# Fitting a nanobody to a peroxiredoxin helix

How do you grip a helix that displays aromatic rings right beside acidic side chains? The rings favor cover from water, while the acids need water or a polar partner. That is the problem a nanobody faces on this peroxiredoxin family protein. All structures and binding outcomes here are computational predictions, not laboratory measurements.

Target: MSCKIILKNAAISALIFGSSWCSACPEELLQISGLYSKWKEQGVEVVFVSLDTDAEVFKKFVDRFPFISISDYKKWESPAVKNYHIFETPTIFLLDKNRKIILRPNDAKQLDSWIDFYLIKGNQ

Starting nanobody: DVQLQASGGGSVQAGGSLRLSCVASQNIPDDGVVGWYRQVPGSQRERVALILDGRTAYAGSVEGRFTISRDNAKNSIYLQMNNLKPEDSAVYYCRAKFGNDYWGQGTQVTVSS

Here is the predicted structure of the unmutated complex.
Amino acid sequence: MSCKIILKNAAISALIFGSSWCSACPEELLQISGLYSKWKEQGVEVVFVSLDTDAEVFKKFVDRFPFISISDYKKWESPAVKNYHIFETPTIFLLDKNRKIILRPNDAKQLDSWIDFYLIKGNQ
Amino acid sequence: DVQLQASGGGSVQAGGSLRLSCVASQNIPDDGVVGWYRQVPGSQRERVALILDGRTAYAGSVEGRFTISRDNAKNSIYLQMNNLKPEDSAVYYCRAKFGNDYWGQGTQVTVSS
Repeated sequence: MSCKIILKNAAISALIFGSSWCSACPEELLQISGLYSKWKEQGVEVVFVSLDTDAEVFKKFVDRFPFISISDYKKWESPAVKNYHIFETPTIFLLDKNRKIILRPNDAKQLDSWIDFYLIKGNQ
Repeated sequence: DVQLQASGGGSVQAGGSLRLSCVASQNIPDDGVVGWYRQVPGSQRERVALILDGRTAYAGSVEGRFTISRDNAKNSIYLQMNNLKPEDSAVYYCRAKFGNDYWGQGTQVTVSS
């Protein structure tokens, strides 16, 4: 599945790679979930790309999250994982309107700060 | 807990300049968002100028006329406002966000034609 189609024409977007078996991912994704409604109102898109290989595990894991979640069930062999050069999880990207990587925030709090910063430019 | 104290507002004629200052009660990390917002009565606060991790960004309406800076040794954030226009009249608020969200009390800027 192509992440480019999902991200559409959002002025800025967040792309998160992770999984249910990643010990740090549940807490990070819950923090992102708490911020999501604010970001959505401001025109920010969020997509979670899961490295899970079991569809039932994936569906139960992401059922708690309000943002779009996808998996092709190919773990490290996923084209999205290869194209973004993912070596660890969680990995967070902030993308511009052309879906180019602006930067790689370390966590949900840093992501929120950079979204807030880049929204000034998106409102110009 | 961080307290922000804004100052430097006042009345000027169009084309004039003002320098706003915001003093924080403690150090604000460079990975926190700091900057200035403004509000006219009946409208939402709008972003004016921001600093994050050494980068600066400006609203289009003020770019080229306003300059934001910070002095970490003095825990201070500044806004140099040049070539002021009546449309710049507002209450200006400084903000610092690093986990928690902190706002100054505001300082009035009035630009007469």

Numbering is sequential along each chain, not by antibody convention. Every replacement is in the nanobody, and each mutant is compared with the parent sequence, the best design so far.

## CDR2 and the aromatic patch

Problem: Arg55 rests against target Trp114 and Phe117 and hydrogen-bonds to Tyr118. What does leucine in place of Arg55 do?

Solution: Computed binding goes down sharply, and no reliable pose emerges. Leucine could suit aromatic neighbors, but this position may prefer a polar side chain.

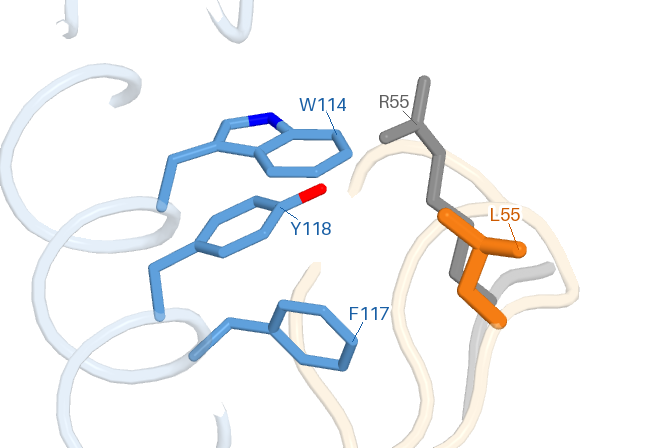
Leucine in place of Arg55 near target Trp114, Phe117 and Tyr118, with the old side chain gray, the new orange and the target's residues blue. In every panel, a dashed line is a polar contact in that particular model; a bond that most other predictions lack is treated as absent in the text.

Problem: Ile51 grazes target Phe117, while Leu52 lies against Ser113, Trp114 and Phe117. What about aspartate in place of Ile51 and phenylalanine in place of Leu52?

Solution: The pair is predicted to impair binding severely, leaving the complex uncertain. The new charge, the larger ring or both could be responsible.

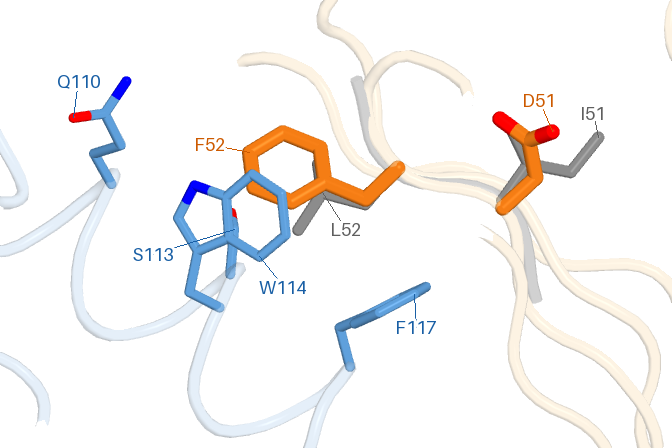
Asp51 and Phe52, laid onto the parent's pose, near target Ser113, Trp114 and Phe117.

Problem: Leu50 contacts target Phe117 and Ile120, and Ile51 just reaches Phe117. How do phenylalanine in place of Leu50 and leucine in place of Ile51 fare?

Solution: The predicted effect is negative, with no dependable pose. Both positions stay hydrophobic, which points to shape as the difficulty.

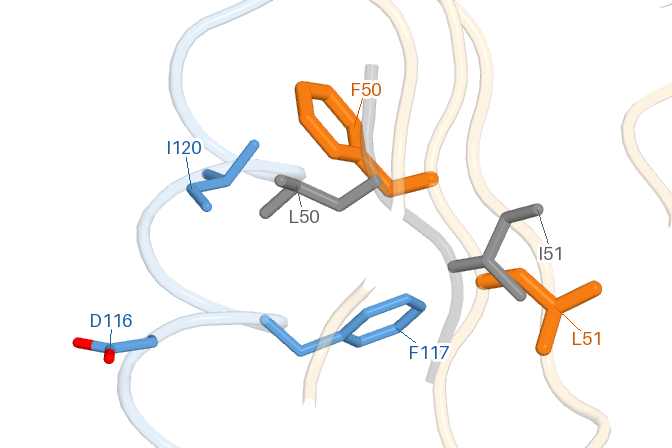
Phe50 and Leu51 near target Asp116, Phe117 and Ile120.

Problem: Leu52 and Arg55 share target Trp114 and Phe117. What happens with isoleucine in place of Leu52 and asparagine in place of Arg55?

Solution: Computed binding holds about steady, and the parent sequence stays. Ile52 keeps leucine's partners, while Asn55 touches only target Phe117. The hydrogen bond to Tyr118 seems dispensable, at least in this pairing.

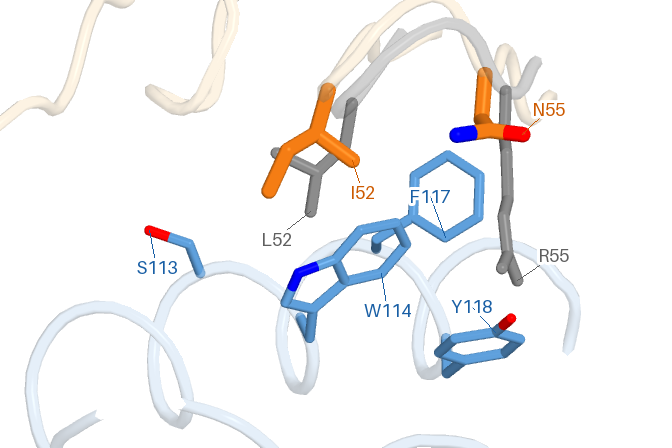
Ile52 and Asn55 near target Ser113, Trp114, Phe117 and Tyr118.

Problem: Leu52 spans target Ser113, Trp114 and Phe117. What does tyrosine in place of Leu52 do alone?

Solution: It is expected to hurt binding, and the nanobody cannot be placed with confidence. A rigid ring may fit poorly here.

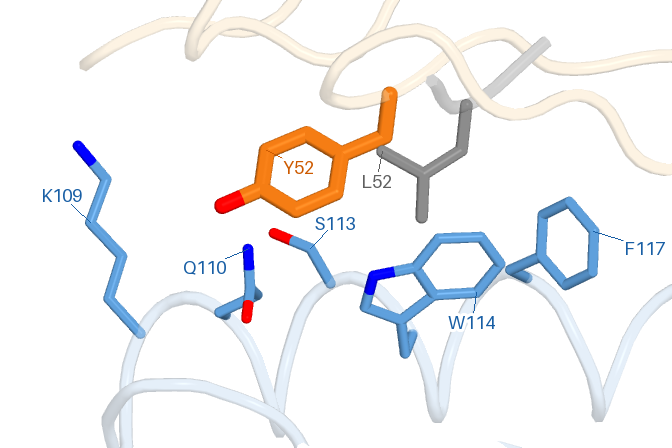
Tyr52 near target Ser113, Trp114 and Phe117.

## The rim in CDR1 and CDR2

Problem: Asp31, in CDR1, brushes target Ser113. Does arginine in place of Asp31 matter?

Solution: The predicted effect is about neutral, and the replacement is not kept. Arg31 finds no lasting target contact, which probably explains why reversing the charge does little.

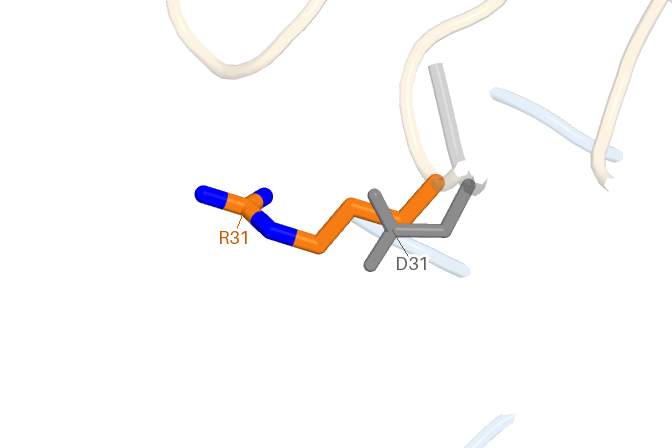
Arginine in place of Asp31, with no target residue close enough to draw.

Problem: Thr56, in CDR2, only skims target Phe117. What about isoleucine in place of Thr56?

Solution: Computed binding goes up, and Ile56 joins the parent sequence. It still only skims that ring, so the contacts do not explain the gain.

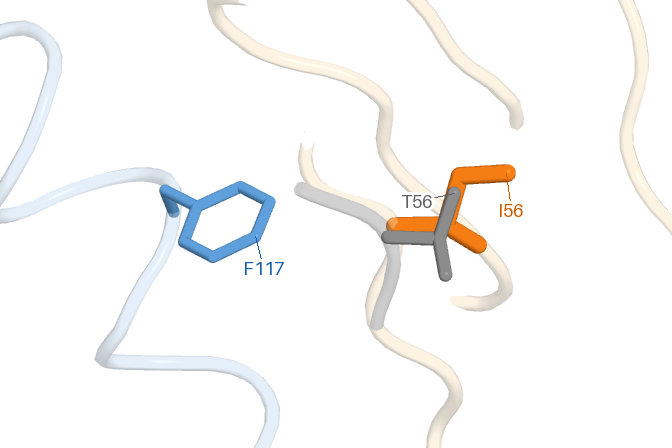
Ile56 near target Phe117.

## CDR2 along the helix

Problem: Leu52 meets target Ser113, Trp114 and Phe117, while Tyr58 lightly touches Ile120 and Gln124. What follows from phenylalanine in place of Leu52 and aspartate in place of Tyr58?

Solution: The predicted effect is strongly negative, and the pose is unresolved. Every mutant with a ring at 52 has lost ground, though Asp58 may contribute here.

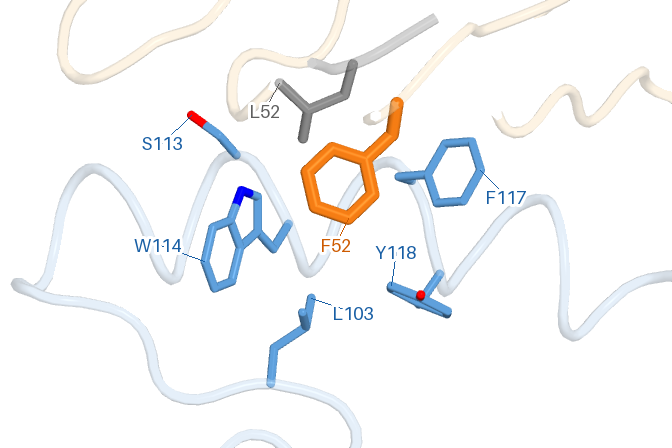
Phe52 near target Ser113, Trp114, Phe117 and Tyr118.

Problem: Leu52 offers only hydrocarbon to target Ser113, Trp114 and Phe117. How does lysine in place of Leu52 fare?

Solution: It is predicted to improve binding greatly and is carried forward. Lys52 keeps those contacts and adds a hydrogen bond to target Ser113. Its flexible carbon chain probably covers the rings while its amine remains available to polar partners.

Elsewhere, nanobody Val33 gains contact with target Phe117. Nanobody Lys97 loses its salt bridges to target Asp112 and Asp116, but also escapes the like charge of target Lys38, so the gain may not be purely local.

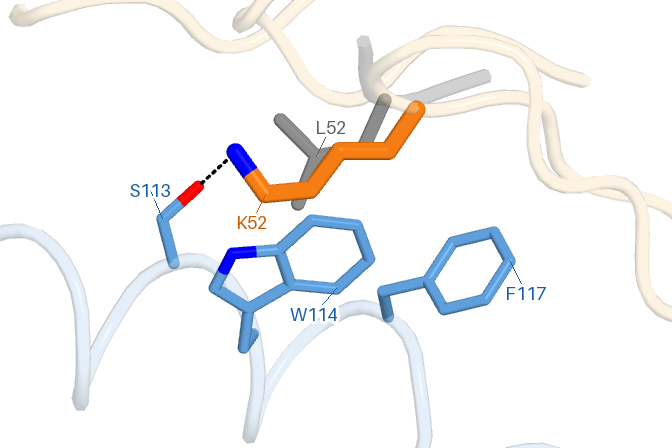
Lys52 near target Ser113, Trp114 and Phe117.

Problem: Ile56 makes glancing contact with target Phe117. What does valine in place of Ile56 change?

Solution: Computed binding hardly moves, so Ile56 stays. Valine touches the ring just as lightly, suggesting that isoleucine's extra carbon matters little.

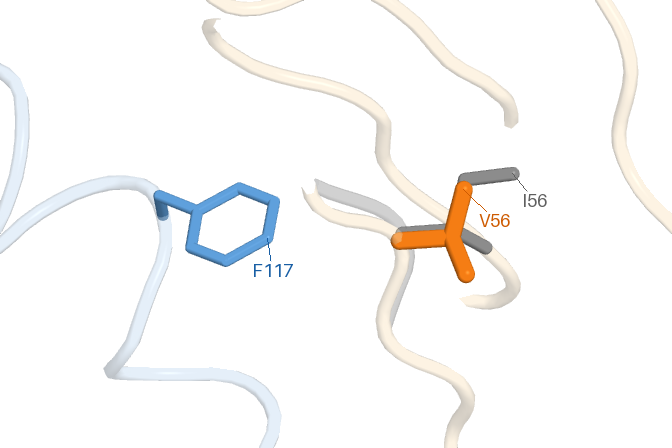
Val56 near target Phe117.

Problem: Arg55 still covers target Trp114 and Phe117 and hydrogen-bonds to Tyr118. What about proline in place of Arg55?

Solution: This is expected to hurt binding badly, and no convincing pose appears. Proline removes the polar side chain and restricts the backbone, possibly distorting CDR2.

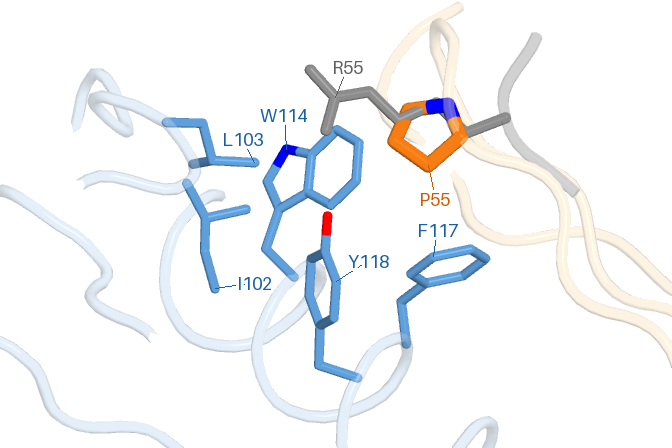
Pro55 near target Trp114, Phe117 and Tyr118.

## CDR3 and the acidic patch

Problem: Lys97 now only brushes target Asp116, and nanobody Asp101 has no consistent target contact. What happens with arginine in place of Lys97 and isoleucine in place of Asp101?

Solution: The predicted effect is positive, and both enter the parent sequence. Arg97 lies along target Asp112, Ser113 and Asp116, forms salt bridges with both acids and hydrogen-bonds to the Asp112 backbone. Ile101 has no steady target partner. Arginine's broad guanidinium group suits neighboring acids, but this mutant cannot separate the two replacements.

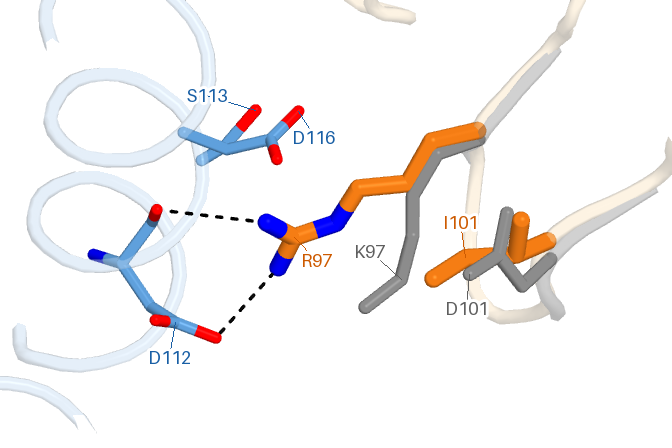
Arg97 and Ile101, shown with target Asp112, Ser113 and Asp116.

Problem: Arg97 links target Asp112 and Asp116 and touches Ser113. What does leucine in place of Arg97 do?

Solution: Computed binding goes down steeply. Leu97 still meets target Ser113 and Asp116, and nanobody Val33 gains contact with Ser113, but arginine's salt bridges and backbone hydrogen bond vanish. Hydrocarbon contact apparently cannot substitute for them.

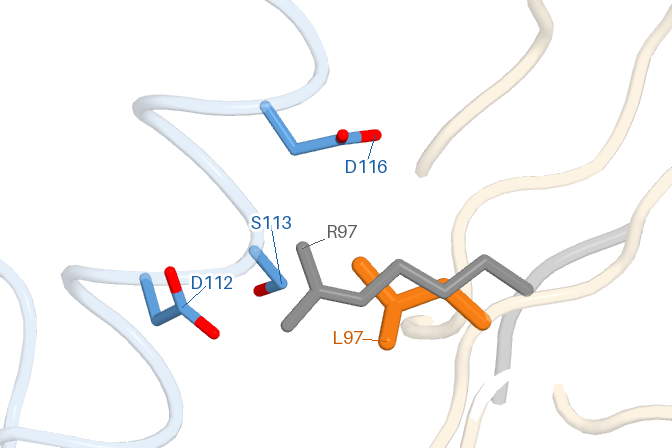
Leu97 near target Asp112, Ser113 and Asp116.

## CDR2 around the target's rings

Problem: Ala57 sits against target Phe117. How does proline in place of Ala57 fare?

Solution: It is predicted to impair binding heavily, with no trustworthy pose. The backbone here may not tolerate proline's ring or its missing amide hydrogen.

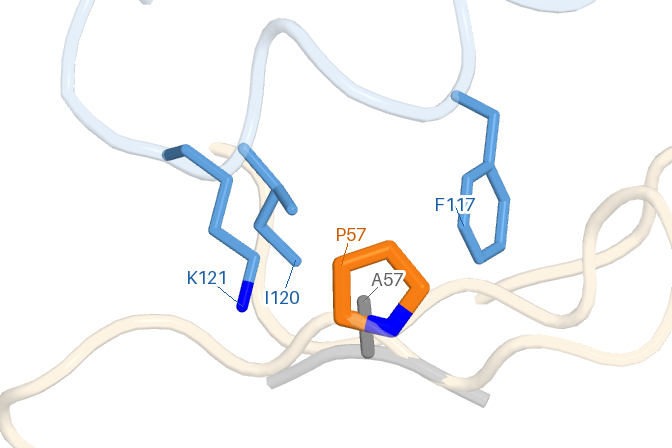
Pro57, laid onto the parent's pose, near target Phe117, Ile120 and Lys121.

Problem: Arg55 engages target Trp114, Phe117 and Tyr118, and Ala57 touches Phe117. What about histidine in place of Arg55 and glutamate in place of Ala57?

Solution: Computed binding goes down. His55 keeps target Trp114 and Phe117 but lacks the Tyr118 hydrogen bond. Glu57 touches target Phe117 and forms a salt bridge with Lys121. That bridge may not repay the loss of arginine or the cost of placing a charge beside a ring.

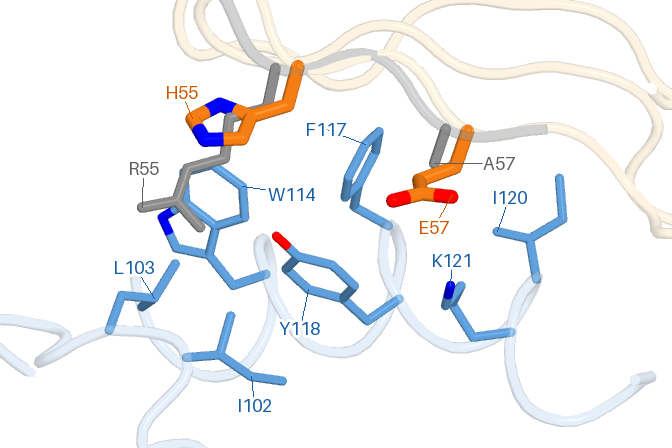
His55 and Glu57 near target Trp114, Phe117, Tyr118 and Lys121.

Problem: Asp53 leans on target Trp114. Does glutamate in place of Asp53 make a difference?

Solution: Predicted binding is essentially unchanged, and Asp53 stays. Glu53 keeps the same contact and charge, so either length seems acceptable.

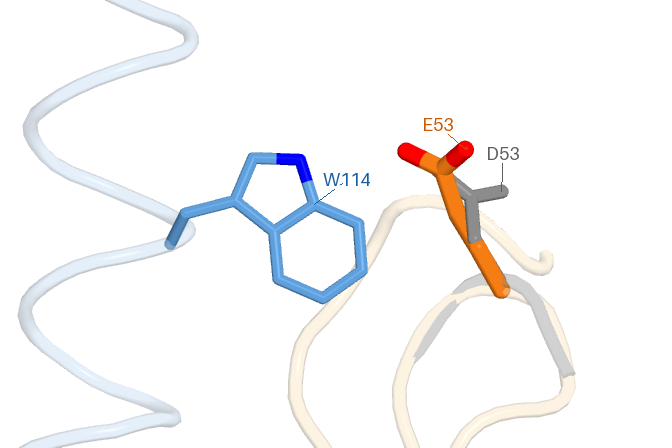
Glu53 near target Trp114.

## The whole interface

The best design carries Lys52, Ile56, Arg97 and Ile101. Its computed binding is far better than that of the starting nanobody, and its interface is modelled with confidence.

Final nanobody: DVQLQASGGGSVQAGGSLRLSCVASQNIPDDGVVGWYRQVPGSQRERVALIKDGRIAYAGSVEGRFTISRDNAKNSIYLQMNNLKPEDSAVYYCRARFGNIYWGQGTQVTVSS

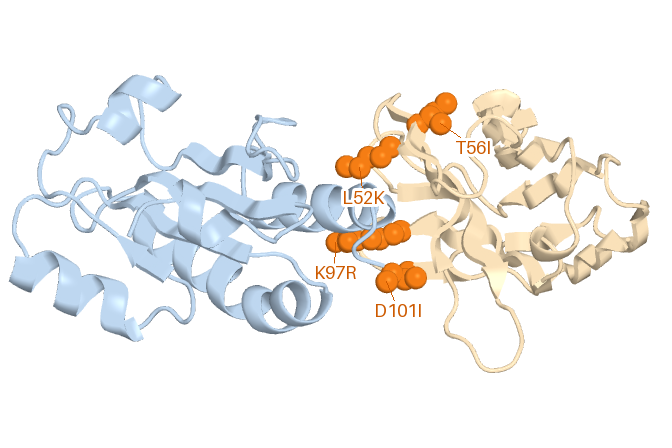
The final complex, with the target pale blue, the nanobody pale orange and side chains that differ from the start as orange spheres.

Over the target's aromatic patch, the predictions favor long, flexible side chains with polar tips. Nanobody Lys52 and Arg55 cover target Trp114 and Phe117 while hydrogen-bonding to Ser113 and Tyr118, respectively. The nanobody's aliphatic Val33, Leu50 and Ala57 also surround Phe117, and isoleucine or valine suits position 56.

At the acidic patch, they favor positive charge. Nanobody Arg97 reaches target Asp112 and Asp116, while Arg95 and framework Arg47 also pair with Asp116.

They argue against aromatic rings at nanobody position 52, proline at 55 or 57, and leucine at 55 or 97. Acids at 51, 57 or 58, and Phe50 with Leu51, also look unpromising, although that evidence comes only from paired replacements.